Scientist: The target is a bacterial YhcG N-terminal domain-containing protein.

Target sequence: MKFEFLVNTIQQTHTALQQSAVTAINRHITIRNWLIGFYIVEYEQKGEDRATYGENLLQNLSERFDNKGLSCRNLKLFRQFYQTYPQIRRSLTAQLMLP

Starting minibinder: QVTFREFLRAQIRFFRREQRRARESGRAEEPVSPEEFDRATDRFLRRFRRETGDRDPERFFLQ

Structure prediction before any mutation:
Amino acid sequence: MKFEFLVNTIQQTHTALQQSAVTAINRHITIRNWLIGFYIVEYEQKGEDRATYGENLLQNLSERFDNKGLSCRNLKLFRQFYQTYPQIRRSLTAQLMLP
Amino acid sequence: QVTFREFLRAQIRFFRREQRRARESGRAEEPVSPEEFDRATDRFLRRFRRETGDRDPERFFLQ
């Protein structure tokens, strides 16, 4: 093994694993955003106590989380994401072993 | 700099287009495989980076 081969191998390994991690993170962002929307809609349709919150559901959720990423405005967008693209539901939930 | 809300809106627009394509080909009720979902996610991220110049949308994981 020559020195230049070692250099190139280390550089490719470093770059490839960084890119792989970045790709995985970005994939998880998409999954998370969709799943949040999915669970909101499931609760709106099937929640036993859904009448308690009615139109105030997302406001009450956001107040419970105290997290700017889970604001009422963002929760509306997560819900809209799922409603726009619902057909991955079975495949995604089965893969992640979610209800 | 792109905000998380702008990212979400771009994500919704992209996947709305994907859903429209599925309806036009008669595939709107077919489950999307994990591999198809990964490819769609990659297409979205490439388009997002190209259109906005935002190089590190992975920061939105911490939202």

All structures and binding outcomes here are computed predictions, not laboratory measurements.

Scientist: What does F15R/E18D do in the binder's first helix?

Colleague: Predicted affinity decreases sharply, and no reliable bound arrangement emerges. F15 lay against target T30, F81 and Y85, while E18 only grazed Y85. A charged arginine probably suits that largely aromatic patch poorly, though both changes could contribute.

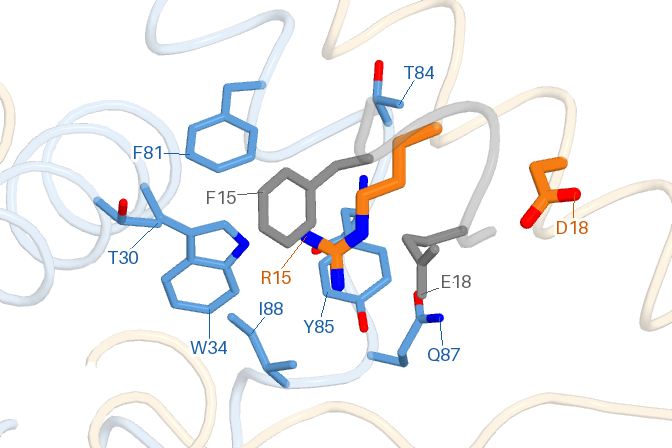
F15R/E18D overlaid on the earlier pose near target T30, F81 and Y85, with old side chains gray, new ones orange and target residues blue. Dashes in these pictures mark polar contacts in a single prediction; the discussion ignores those that don't recur across predictions.

Scientist: And E58M/F61M/Q63W, at the binder's C-terminal end?

Colleague: The prediction is about level, so the start remains the working design. M58 keeps target I25 but loses V22 and a backbone hydrogen bond to N26. M61 keeps target I29 but loses I25 and H28. The large W63 settles against target R32, N67, G69 and L70, perhaps offsetting those losses.

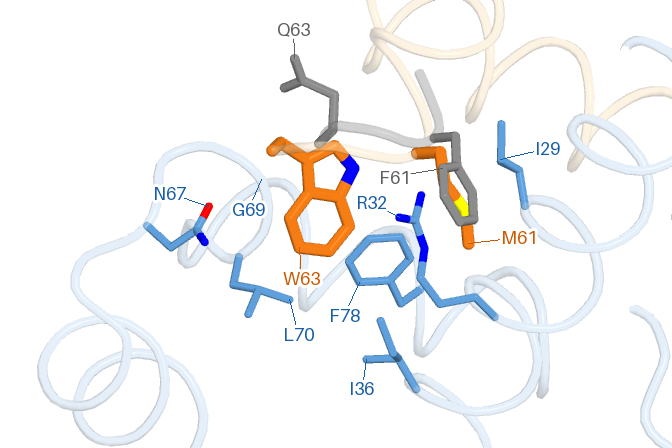
F61M/Q63W with target I29, R32, N67, G69 and L70.

Scientist: What about R16F/L45K?

Colleague: It comes out far behind, with no dependable placement in the prediction. R16 rested on target T84, and L45, in the second helix, on target N26. Either a rigid ring beside the small threonine or a charge replacing leucine might be responsible.

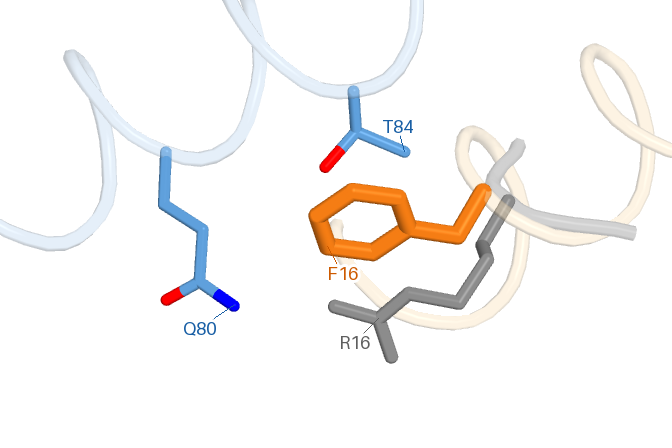
R16F overlaid on the earlier pose, with target Q80 and T84.

Scientist: How does R9N/R49F fare?

Colleague: The modelled interaction gets much weaker. N9 removes a positive charge near target R73, and F49 makes fuller contact with target N26. Elsewhere, some contacts form, while binder F15 loses target T30 and binder E58 loses target V22. These shifts don't readily explain so large a drop.

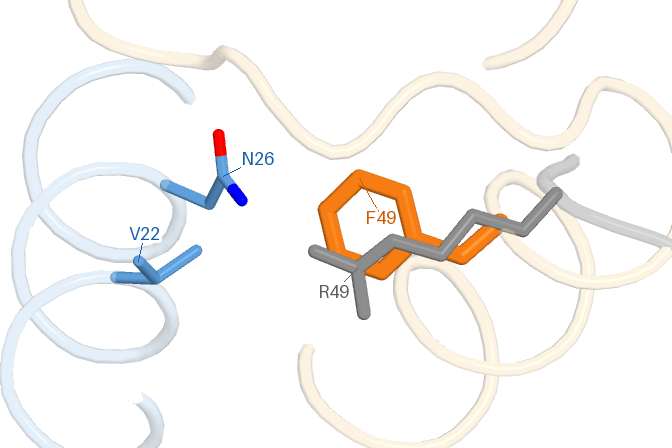
R49F with target V22 and N26.

Scientist: What happens with I12F/E18K?

Colleague: It is predicted to be very damaging, leaving the binder's position uncertain. I12 fitted against target L77, Q80 and F81, where phenylalanine may be too bulky. The charge reversal at 18, near target Y85, could also matter.

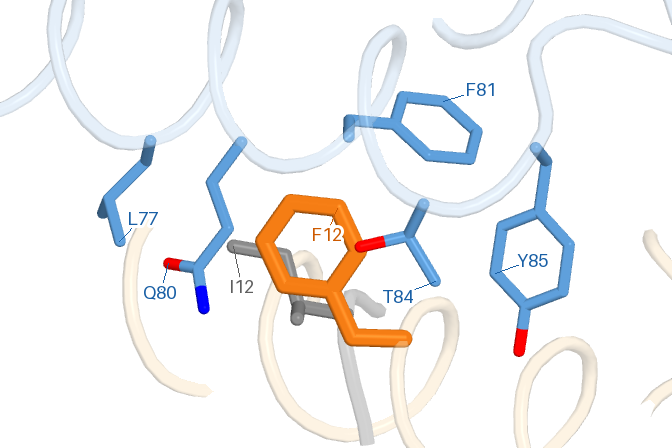
I12F with target L77, Q80 and F81.

Scientist: And F15Y/Q63V?

Colleague: This candidate falls far behind in the prediction and finds no convincing fit. Tyrosine adds a hydroxyl to the ring that lay against target T30, F81 and Y85, and burying one without a partner is costly. Q63 hardly reached the target, so I suspect F15Y, though it isn't isolated.

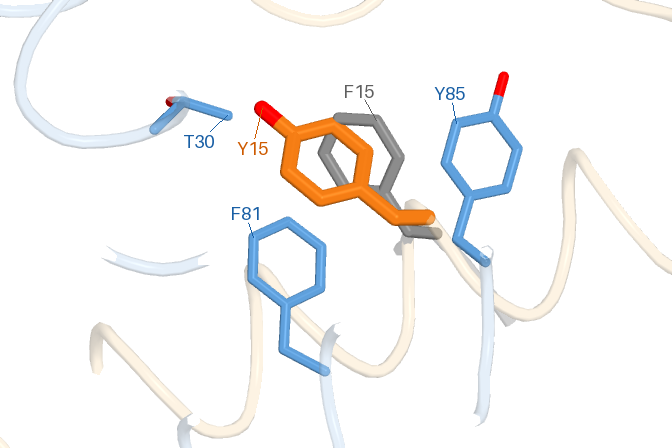
F15Y overlaid on the earlier pose, with target T30, F81 and Y85.

Scientist: What does I12V/P31L/F61A give?

Colleague: It is predicted to be tolerated, without a gain, and isn't kept. The smaller V12 holds target Q80 and F81 but loses L77. In the loop, L31 has no lasting contact. A61 still touches target I29 and keeps the backbone hydrogen bond to R32, which suggests the ring at 61 is dispensable.

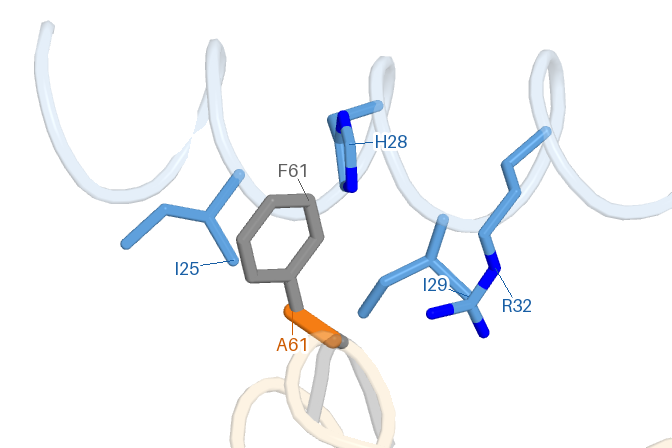
F61A with target I25, H28, I29 and R32.

Scientist: What about R9E/I12V?

Colleague: Predicted affinity increases clearly, and this becomes the working design. R9 put a positive charge beside target R73, whereas E9 forms a salt bridge with it and touches target L77. V12 retains only target F81. Turning repulsion into attraction is the likely benefit, since the previous candidate had valine without gaining.

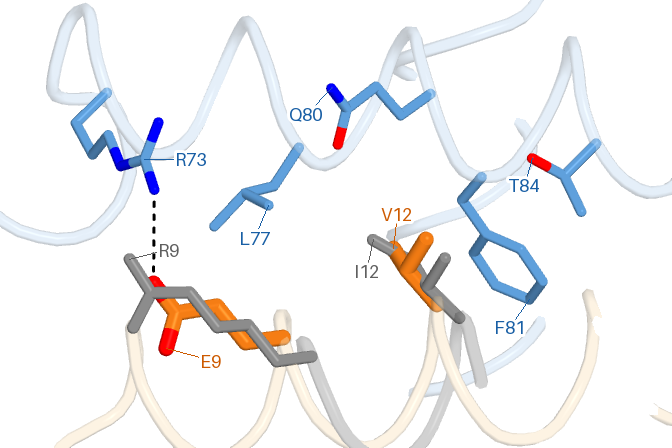
R9E/I12V with target R73, L77, Q80 and F81.

Scientist: On that background, what does E58D/L62R do in the third helix?

Colleague: The modelled interaction weakens greatly. E58 lay along target V22, I25 and N26, but the shorter aspartate keeps just a backbone hydrogen bond to N26. R62 finds no steady partner. The distant bridge from binder E9 to target R73 also disappears, so the effect may extend across the interface.

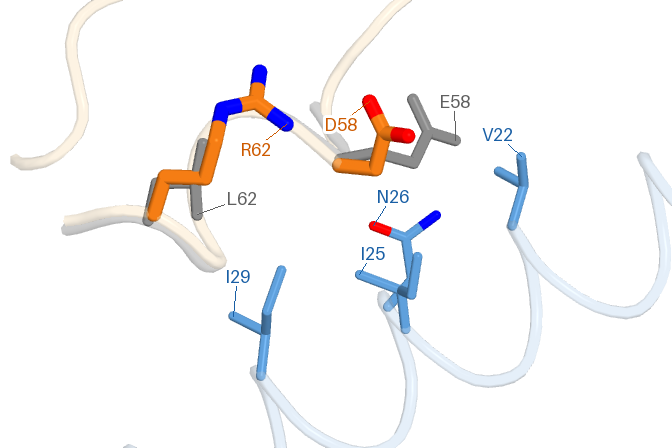
E58D/L62R with target V22, I25, N26 and I29.

Scientist: And E9R/R16I/E58F?

Colleague: It comes out plainly behind in the prediction. R9 replaces the salt bridge to target R73 with like charges again, a plausible cause. I16 still touches target T84, while F58 keeps target V22 and I25 but cannot supply glutamate's hydrogen bond to N26.

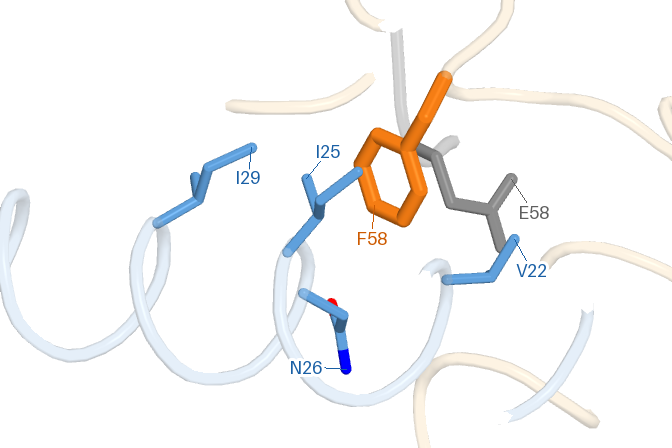
E58F with target V22, I25, N26 and I29.

Scientist: How about E30Y/L62I?

Colleague: Predicted affinity drops steeply, and the complex is no longer modelled reliably. E30, in the loop, only brushed target Q87, and L62 only brushed target R32. Such marginal contacts don't explain the result.

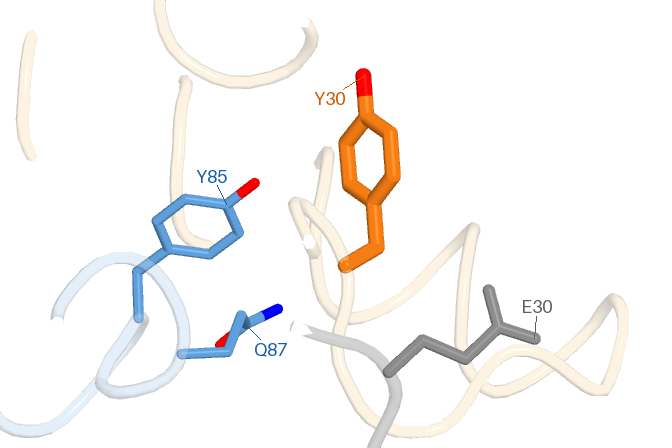
E30Y overlaid on the earlier pose, with target Y85 and Q87.

Scientist: What comes of D38I/E58S?

Colleague: The pair is predicted to be highly damaging. D38, in the second helix, had a salt bridge to target R27 and a hydrogen bond to Q95, while isoleucine merely leans on R27. The small S58 keeps only target I25, and binder E9 loses its bridge to target R73. These losses may outweigh binder F37's new contacts with target W34, F81 and Y85.

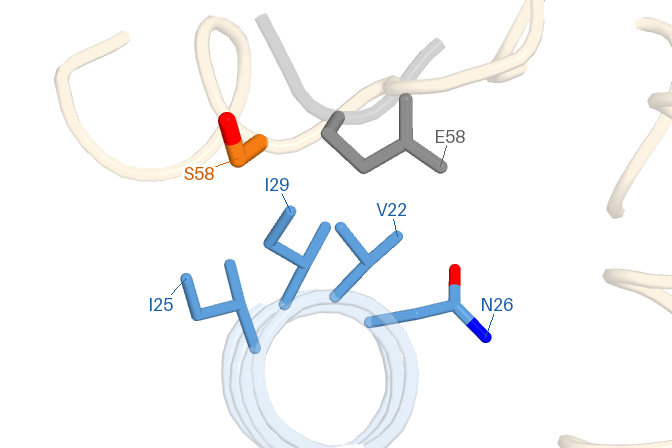
E58S with target V22, I25, N26 and I29.

Scientist: And Q11M/Q19R/T41V?

Colleague: It lands far behind in the prediction, without a trustworthy bound structure. Q11 hydrogen-bonded to target T30 and N33, which methionine cannot do in the same way. Q19 touched target Y85 and hydrogen-bonded to Q87, while T41 was peripheral. Losing the amide at 11 is one possible cause.

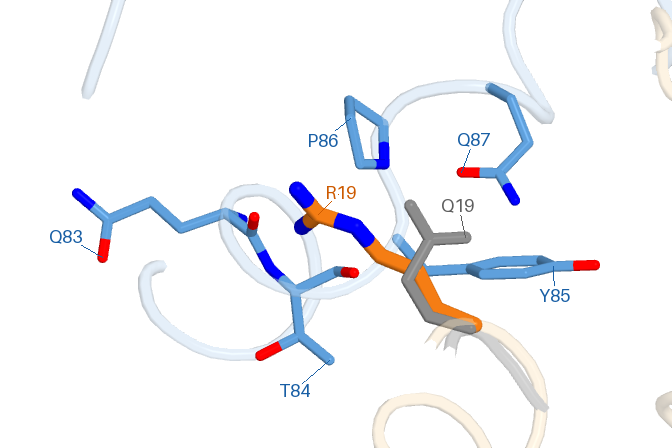
Q19R overlaid on the earlier pose, with target T84, Y85 and Q87.

Scientist: What does Q11L/D38Y do?

Colleague: The modelled interaction becomes far weaker, and the binder's placement is unresolved. Leucine cannot make Q11's hydrogen bonds to target T30 and N33, and tyrosine lacks the charge that paired D38 with target R27. Both nonpolar replacements at 11 accompany large losses, suggesting that its amide matters.

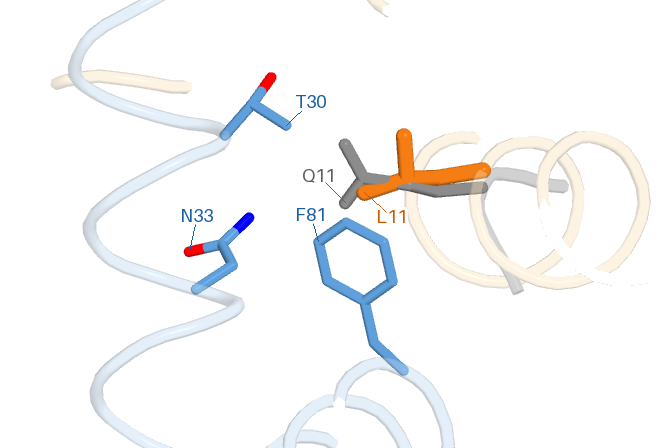
Q11L with target T30, N33 and F81.

Scientist: What about L8M/R16F/Q19W, all in the first helix?

Colleague: Predicted affinity decreases heavily, with no credible docking. L8 nestled among target N33, N74, L77 and F78, where flexible methionine may fit less well. The other changes put large rings where the binder met target T84, Y85 and Q87. Any of them could contribute.

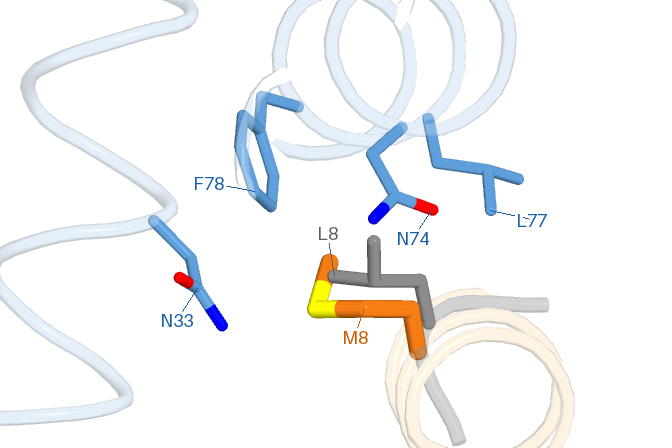
L8M with target N33, N74, L77 and F78.

Scientist: And Q19R/L45F?

Colleague: It comes out far ahead in the prediction and becomes the working design. F45 keeps leucine's contact with target N26 and also reaches the hydrophobic I29. R19 stays against target Y85 but loses the hydrogen bond to Q87. Binder V32 gains target Y85, and binder T41 gains target N26. The ring's longer reach is an appealing explanation, but neither change appears alone.

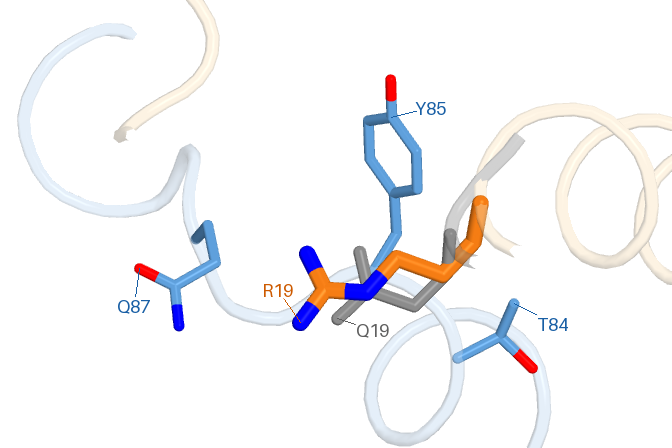
Q19R with target T84, Y85 and Q87.

Scientist: From there, how does R5Q/L8F/E58Q fare?

Colleague: The modelled interaction gets clearly weaker. Q5 still touches target R73 without the like charge, and Q58 adds a hydrogen bond to target N26, both seemingly helpful. F8 trades target N74 for F81, so the ring may sit less well than leucine, but the contacts don't settle it.

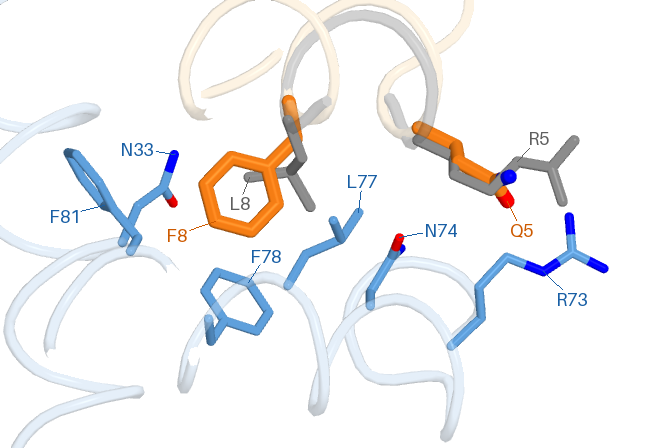
R5Q/L8F with target N33, R73, N74, L77, F78 and F81.

Scientist: What happens with F7H/F15Q?

Colleague: Predicted affinity plainly decreases. The more polar H7 loses phenylalanine's contact with target I29, and binder F45 loses I29 too. Q15 keeps target F81 and hydrogen-bonds to Y85, but leaves T30. The new polar bonds apparently don't repay the lost hydrophobic contact.

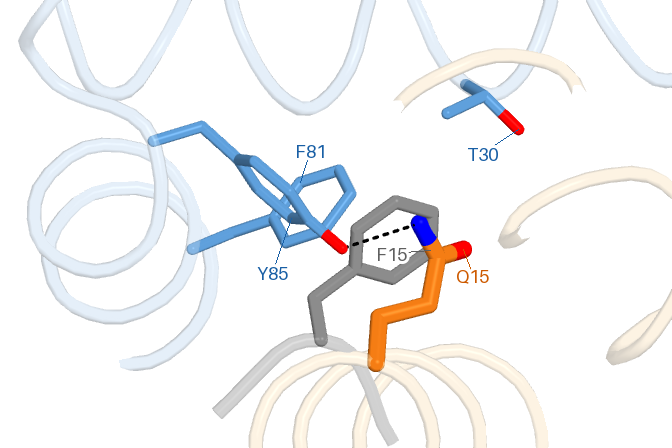
F15Q with target T30, F81 and Y85.

Scientist: And D38G/A40M/D42H, in the second helix?

Colleague: It is predicted to be clearly advantageous and is carried forward. M40 reaches target Y85, where alanine had no stable contact. G38 gives up the salt bridge to target R27, and H42 has no steady partner. Binder V32 gains backbone hydrogen bonds with target Q87 and S91. Those bonds and the methionine may explain the gain. The R27 bridge appears dispensable, so its loss alone is unlikely to explain the results with isoleucine and tyrosine at 38.

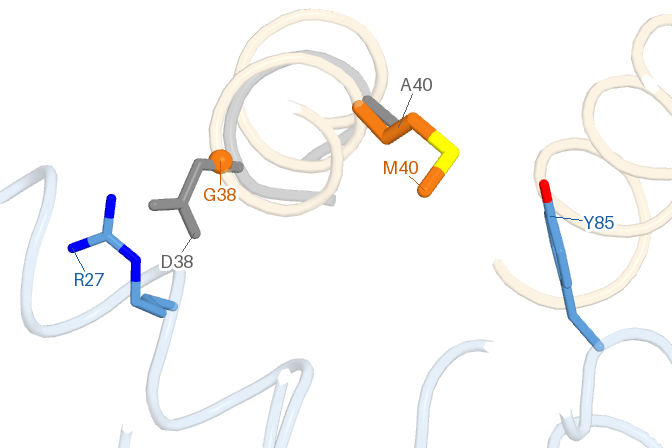
D38G/A40M with target R27 and Y85.

Scientist: Which design is best overall?

Colleague: That one, which is far ahead of the start in the prediction and has a confidently modelled interface. It carries R9E/I12V/Q19R/D38G/A40M/D42H/L45F.

Final sequence: QVTFREFLEAQVRFFRRERRRARESGRAEEPVSPEEFGRMTHRFFRRFRRETGDRDPERFFLQ

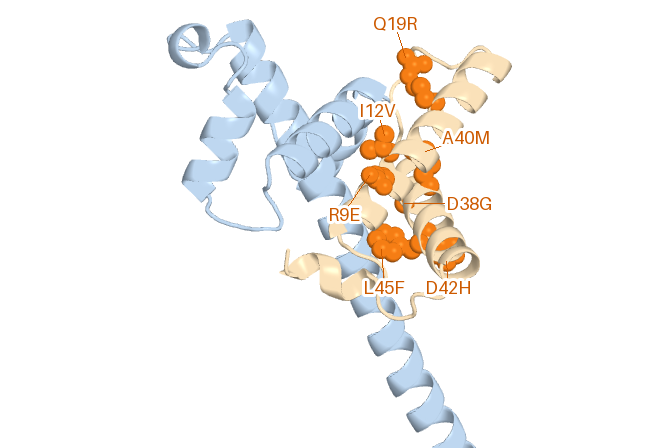
The final complex, with the target pale blue, the binder pale orange and side chains that differ from the start as orange spheres.

Scientist: So what does this target want from a binder?

Colleague: The predictions favor a hydrophobic first-helix face with a polar anchor, though changes always came in groups, so individual preferences are inferences. That means leucine at 8 against target L77 and F78, valine or isoleucine at 12 against target F81, and phenylalanine at 15 against target T30, F81 and Y85. Glutamine at 11 supplies hydrogen bonds to target T30 and N33. Glutamate is favored at 9, near target R73, although the final model shows only its L77 contact and no salt bridge.

Elsewhere, they favor phenylalanines at 7 and 45 covering target I29, and methionine at 40 and arginine at 19 beside target Y85. Binder V32 and F37, never varied, meet the target around I88 and S91. Position 58 lies against target V22 and I25, where glutamate is retained and methionine seems tolerated, while 61 can be small.

The predictions argue against a positive charge at 9, nonpolar residues at 11, polar groups at 15, rings at 8, 12 or 16, short side chains at 58 and bulky ones at 38.